Nanobody mutations at the surface of a bacterial nucleotidyltransferase

A phenylalanine on a helix of the target, a bacterial nucleotidyltransferase, meets side chains from both the loops and the framework of the starting nanobody. All structures here are computed, and every effect on binding is a prediction drawn from them, not a measurement.

Target sequence: MADRTDLKAALKIVEKYAELLKETMDVKGVYLFGSFVRGGFDEDSDIDVAVISDEFNGDIVDDTLKLMRIRRKVDNRIEPHPFLAKDFNENNPFVRELMSNNIKVA

Starting nanobody: QVQLQESGGGLVQAGGSLRLSCAASGRTSSTYPMGWFRQAPGTEREFVAAIFWVLENTYYADSVKGRFTISIDKAKNTVYLQMNSLKPEDTAVYYCAALAYSRAGSLKVYWGQGTQVTVSS

The predicted pose of the binder on its target:
């Protein structure tokens, strides 16, 4: 069940998330990607968000858990993916694939 | 650091199925997504599927959606690719890949040696 209204709602959710993230860390970027951007999402779809910061320690589990604690205050459908700013670039084939269709929110 | 070993490739008739496995050793908590890429002769290596370890979100290339399924067994540090409804166009060397930090602190893509999948018409 994809339509423009659901995307607008997801963007508002991610904007709120970005605001809260900025209260706790130096955020270099927040990107919405995945099904909400490419279409094919429904009410059960995850809201995939890439969060870029130099403050992550590079331990994917610890960094993800930090982001999940903040998402609880916004919407539990948010699926955060932390990246150090130095690592979020097109030289990485996984990042290049994820960046092929995204919306920068912050 | 991270070492990847693929298995499960082989020769199969069109319409058939194969299950690829990729055992990861030396994996640390710094491991980002793992996934599969493939390369046919004379082409560039192309993305097939990825899964993130922590949240288990999955992503697929359009050419394989609905036919391939990526999954993980965290206890065995193993990623699987179930390939159904195989087509001759799926013929390629399939590489397991992992995004992880090197000892030098750089985020690198680690590759397995590849496993051949050949789909005969």
């Amino acid at each position: 069940m994809a339509d423009r209204t659901d995307l607008k709602a997801a963007l508002k959710i991610v904007e709120k998330y970005a605001e809260l993230l900025k209260e706790t860390m130096d955020v270099k970027g927040v990107y919405l990607f995945g099904s909400f951007v490419r279409g094919g999402f429904d009410e059960d779809s995850d809201i995939d968000v890439a969060v870029i910061s130099d403050e992550f320690n590079g331990d994917i589990v610890d960094d993800t858990l930090k982001l999940m604690r903040i998402r609880r205050k916004v919407d539990n459908r948010i699926e955060p993916h932390p990246f150090l700013a130095k690592d979020f670039n097109e030289n990485n084939p996984f990042v290049r694939e994820l960046m092929s269709n995204n919306i920068k929110v912050a | 650091q991270v070492q990847l070993q693929e298995s499960g490739g082989g020769l199969v008739q069109a319409g058939g199925s194969l299950r690829l496995s990729c055992a990861a050793s030396g994996r640390t908590s710094s491991t980002y997504p793992m996934g599969w890429f493939r390369q046919a002769p004379g082409t560039e290596r192309e993305f097939v599927a990825a899964i993130f370890w922590v949240l288990e979100n999955t992503y697929y290339a359009d050419s394989v959606k609905g036919r391939f399924t990526i999954s993980i067994d965290k206890a065995k540090n193993t990623v699987y690719l179930q390939m159904n409804s195989l087509k001759p166009e799926d013929t390629a060397v399939y590489y397991c890949a992992a995004l992880a930090y090197s000892r030098a602190g750089s985020l690198k893509v680690y590759w397995g040696q590849g496993t051949q999948v050949t789909v005969s018409s």

Residues are numbered sequentially along each chain, not by an antibody scheme, and that phenylalanine is target F94. Each candidate is made from, and compared with, the best design so far, called the incumbent.

What happens to binding in the L99->N variant? It likely goes up. In CDR3, the leucine rests against target N92 and F94. Asparagine keeps the F94 contact and hydrogen-bonds to N92, so an amide may better suit this partly polar spot. Contacts also shift around CDR2, where binder N57 loses its bond to target D48. This candidate becomes the incumbent.

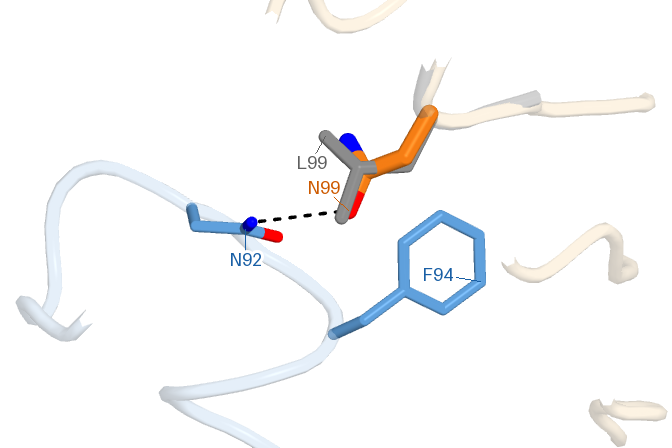
L99->N beside target N92 and F94, with the old side chain gray, the new one orange and target residues blue. Here and below, any dashes link polar atoms that lie close in one sampled model; the text goes by what most predictions agree on, which may be fewer bonds.

What would you expect Y59->F to do to the strength of binding, if anything? Probably little or nothing. Without its hydroxyl, this CDR2 residue loses hydrogen bonds to target D48 and H81, but the ring lies against target F33, D48 and L98. Binder N57 regains its bond to D48, which may compensate. The incumbent stays.

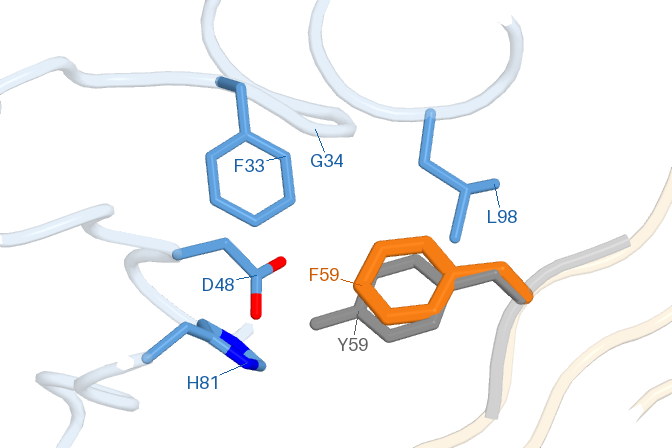
Y59->F among target F33, D48, H81 and L98.

In the computational model, does F52->I + Y101->L tighten or loosen the complex? It loosens the modelled complex, and the pair is dropped. In the incumbent, CDR2's F52 touches target H81, L98 and M99, while CDR3's Y101 touches target G58 and L84 and hydrogen-bonds to D87. The candidate cannot be placed reliably on the target, so its contacts are unknown, and neither mutation can be blamed alone.

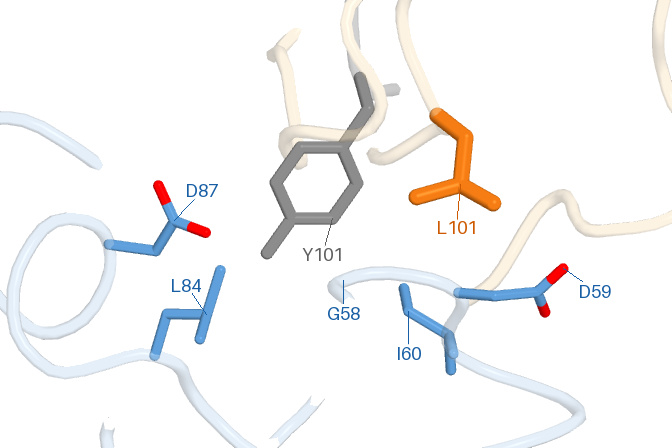
Y101->L near target G58, L84 and D87.

What happens to binding with T31->I + R103->S? It likely rises. In CDR1, T31 only grazes target I60, and isoleucine makes no lasting contact. Neither side chain at CDR3 position 103 engages the target steadily, so the contacts do not explain the gain. Both mutations pass into the new incumbent.

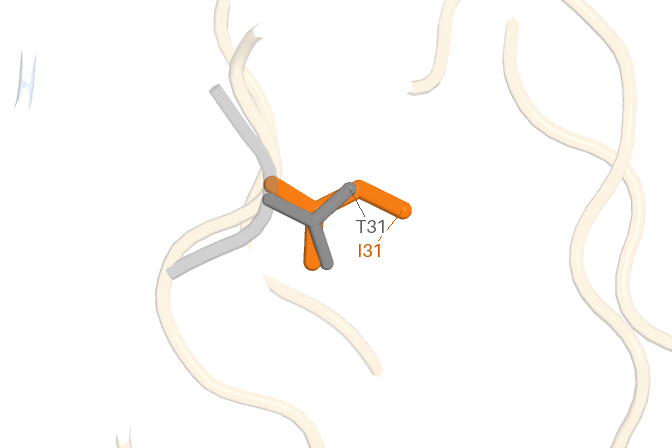
T31->I, with no target residue near enough to draw.

How would you expect M34->W + V109->F to affect binding? They probably weaken it. CDR1 position 34 merely brushes target F94 before and after, while CDR3 position 109 extends its contact from target P93 to F94 as well. The added bulk may fit poorly at either position, but the contacts give no clear cause. Neither mutation is kept.

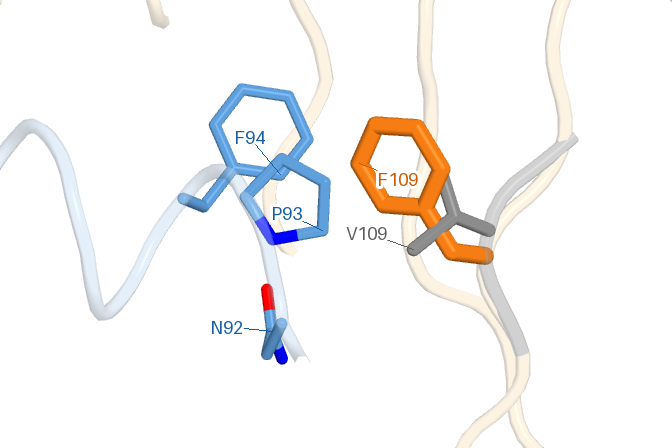
V109->F beside target N92, P93 and F94.

Does Y32->R tighten or loosen the modelled complex? It is predicted to loosen it. This CDR1 tyrosine leans on target I60 and hydrogen-bonds to target H81. Arginine still reaches I60 but bonds to the backbone of target P82 instead. A flexible, charged chain seems a poor substitute for the ring, and Y32 stays.

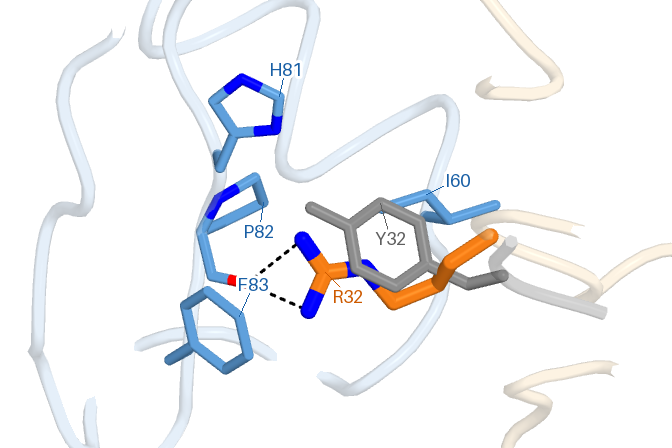
Y32->R near target I60, H81, P82 and F83.

What happens to binding in the Y32->L variant? It likely goes down. Leucine keeps the contact with target I60 but cannot hydrogen-bond to target H81, and binder F52 parts from target M99. Hydrophobicity alone appears insufficient at position 32, and the incumbent stands.

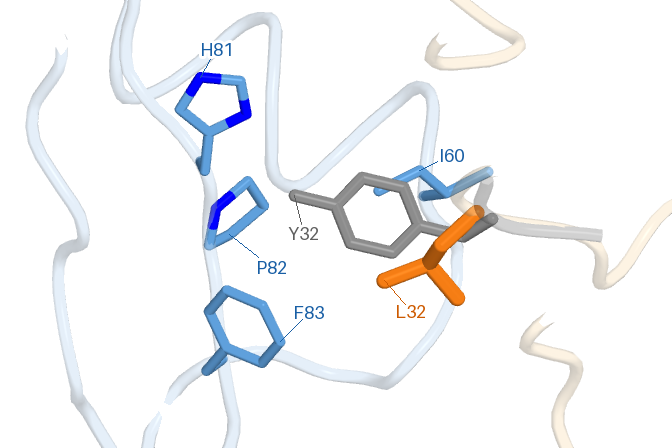
Y32->L near target I60, H81, P82 and F83.

What would you expect from S102->T + S103->R? Probably no real change in binding. Neither CDR3 position holds a contact with the target before or after, although binder D62 gains a salt bridge to target R38. Restoring arginine at no evident cost hints that I31 drove the earlier gain, but the accompanying threonine leaves that unproven. The incumbent keeps both serines.

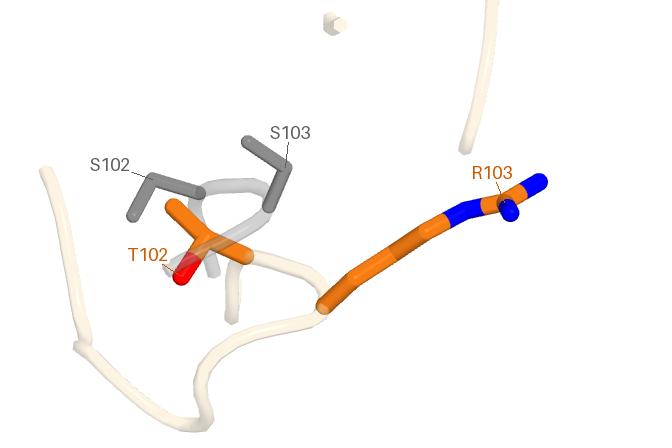
S102->T + S103->R, with no target residue near enough to draw.

In the model, does Y59->N tighten or loosen the complex? It loosens the predicted complex and is discarded. Asparagine only skims the surface where tyrosine bonds to target D48 and H81, and binder F47 and F52 lose touch with target L98. Since phenylalanine is tolerated here, the ring seems to matter more than the ability to hydrogen-bond.

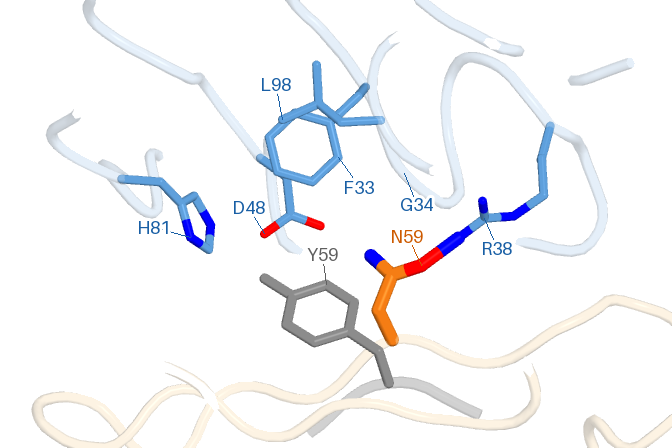
Y59->N among target F33, R38, D48, H81 and L98.

What happens to binding in the P33->Y variant? It likely goes up a great deal. This CDR1 proline touches only target F94, whereas tyrosine lies against target H81, F83, F94 and L98 and hydrogen-bonds to H81. Neighboring binder Y32 moves its hydrogen bond from H81 to the backbone of target P82. The new ring appears to fill a largely aromatic hollow that also offers its hydroxyl a partner. This candidate becomes the incumbent.

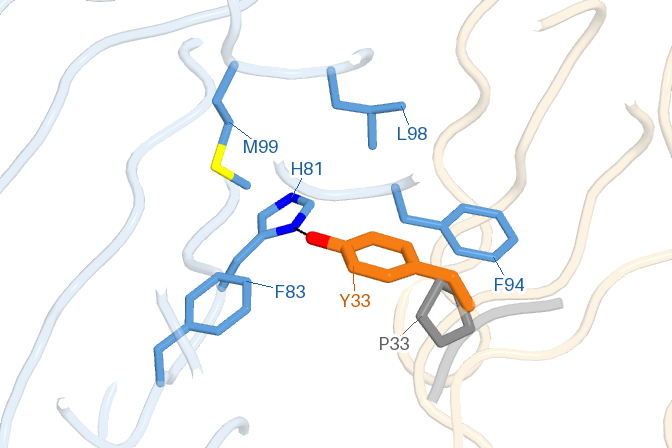
P33->Y among target H81, F83, F94 and L98.

What would you expect Y32->E to do to binding strength? Probably weaken it. Glutamate still touches target I60 and F83 but loses both the packing and the backbone bond at target P82. Binder N57 and N99 also lose their bonds to target H81 and N92, respectively. Charged and aliphatic replacements alike fall short, suggesting that this position needs its ring. Y32 is retained.

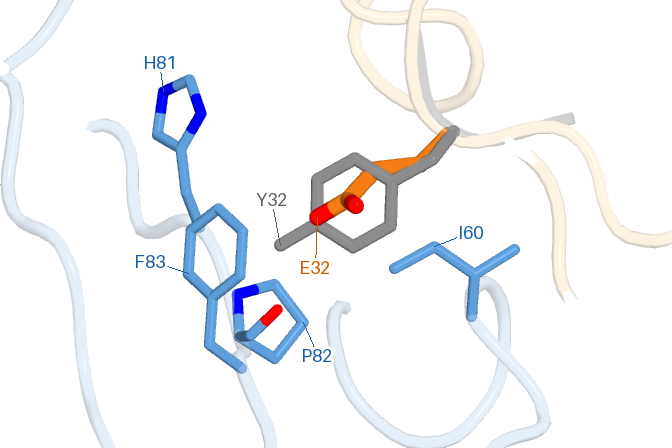
Y32->E near target I60, H81, P82 and F83.

Does F52->S tighten or loosen the computed complex? It is predicted to loosen it. The CDR2 phenylalanine now sits against target I60, T64 and H81, while serine finds no stable contact. Binder N57 also loses its bonds to target D48 and H81, so the ring may both cover the surface and brace its own loop. F52 stays.

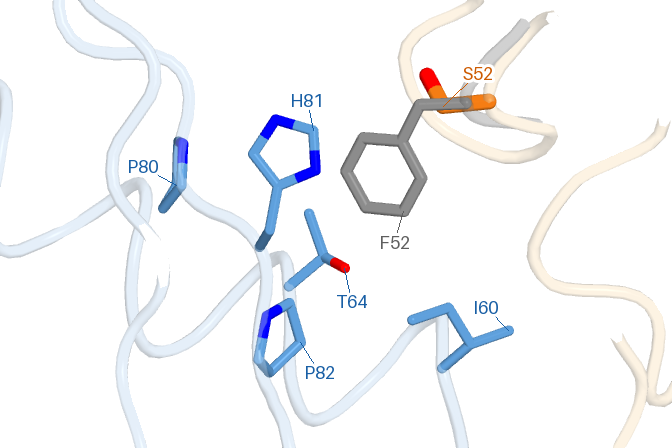
F52->S near target I60, T64 and H81.

What happens to binding with Y33->W? It likely falls sharply. Tryptophan still meets target H81 and F94 but gives up the H81 hydrogen bond and the contacts with target F83 and L98. The larger ring system may have an unsuitable shape for the hollow, and the incumbent stands.

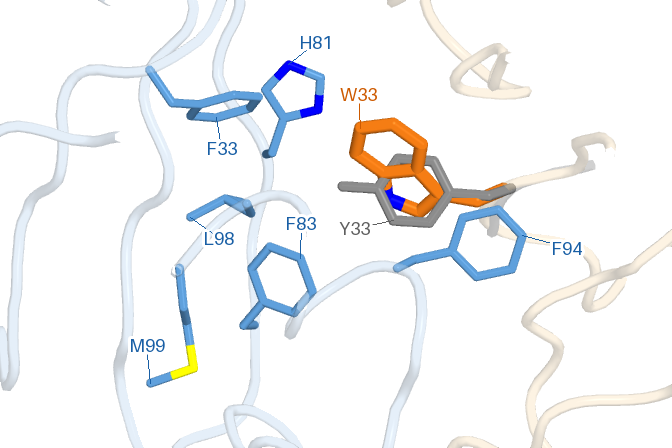
Y33->W among target H81, F83, F94 and L98.

What would you expect Y33->T to do to binding? Probably weaken it greatly. Of the tyrosine's partners, threonine keeps only target F94, much like the original proline. It carries a hydroxyl but is presumably too short to span the hollow and reach target H81. The incumbent keeps Y33.

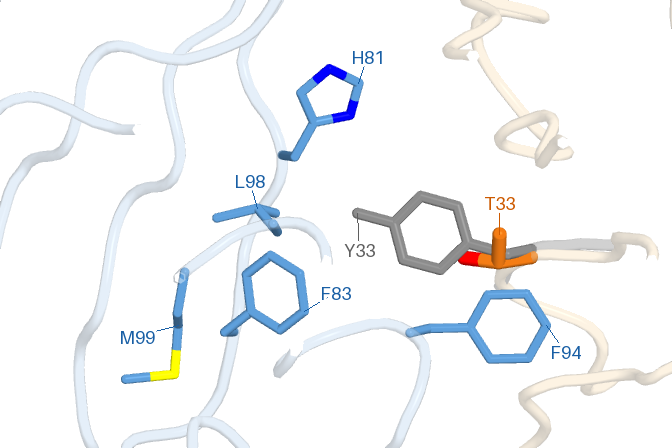
Y33->T among target H81, F83, F94 and L98.

In the model, does I31->T + Y59->R tighten or loosen the complex? It loosens the modelled complex. Either residue at position 31 just grazes target I60. Arginine at 59 keeps target F33 and forms a salt bridge with target E97, but abandons target D48, H81 and L98. That fits a preference for a ring at 59, although the two effects cannot be separated. Neither mutation is kept.

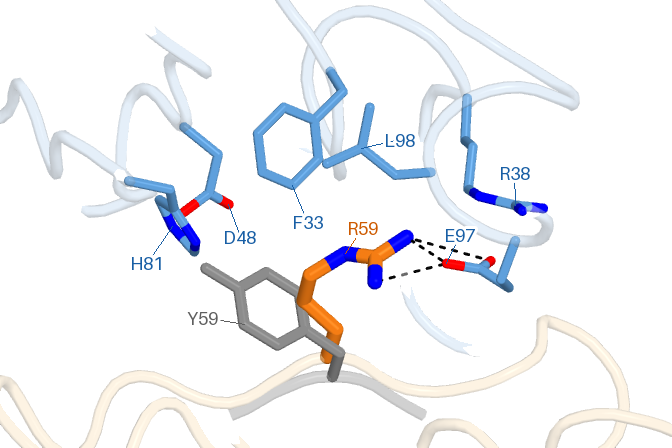
Y59->R among target F33, D48, H81, E97 and L98.

What happens to binding in the A97->D variant? It likely drops steeply. At the base of CDR3, alanine tucks against target F94, whereas aspartate holds no contact. Binder Y33 loses target H81 and L98 and bonds to target N92 instead. A charge beside the F94 ring is probably costly to bury and may disturb the surrounding fit. The candidate is set aside.

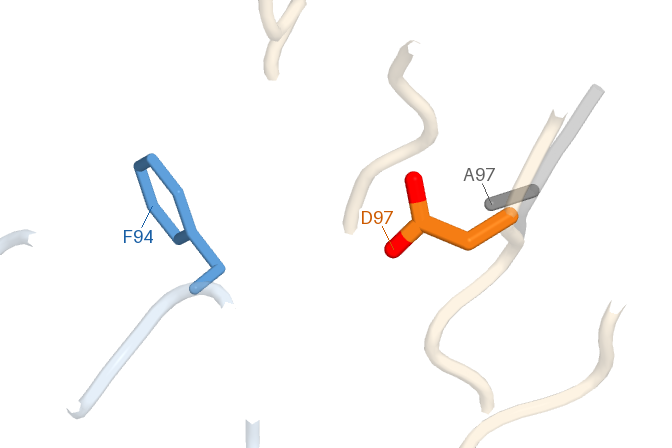
A97->D beside target F94.

The best design overall carries T31->I + P33->Y + L99->N + R103->S and is predicted to bind far better than the starting nanobody, with a confidently modelled interface.

Final sequence: QVQLQESGGGLVQAGGSLRLSCAASGRTSSIYYMGWFRQAPGTEREFVAAIFWVLENTYYADSVKGRFTISIDKAKNTVYLQMNSLKPEDTAVYYCAANAYSSAGSLKVYWGQGTQVTVSS

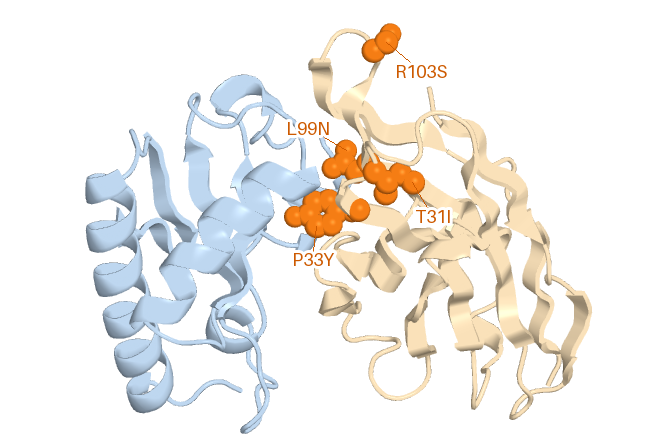
The whole final complex, with the target pale blue, the binder pale orange and side chains that differ from the start as orange spheres.

The predictions favor a binder that lays aromatic rings around target H81 and encloses target F94 with uncharged side chains. Above all, they favor tyrosine at binder position 33, which reaches both residues along with target F83 and L98. Around it, they favor tyrosine at 32, phenylalanine at 52, and either of those rings at 59. Beside F94, they favor a small nonpolar alanine at binder 97 and an asparagine at 99 that can bond to target N92.

The models argue against replacing those rings with small, aliphatic or charged side chains, enlarging position 33 to tryptophan, adding bulk at 34 and 109 together, or placing an acid at 97. Isoleucine at 31 and serine at 103 are favored as a pair, though neither carries the interface.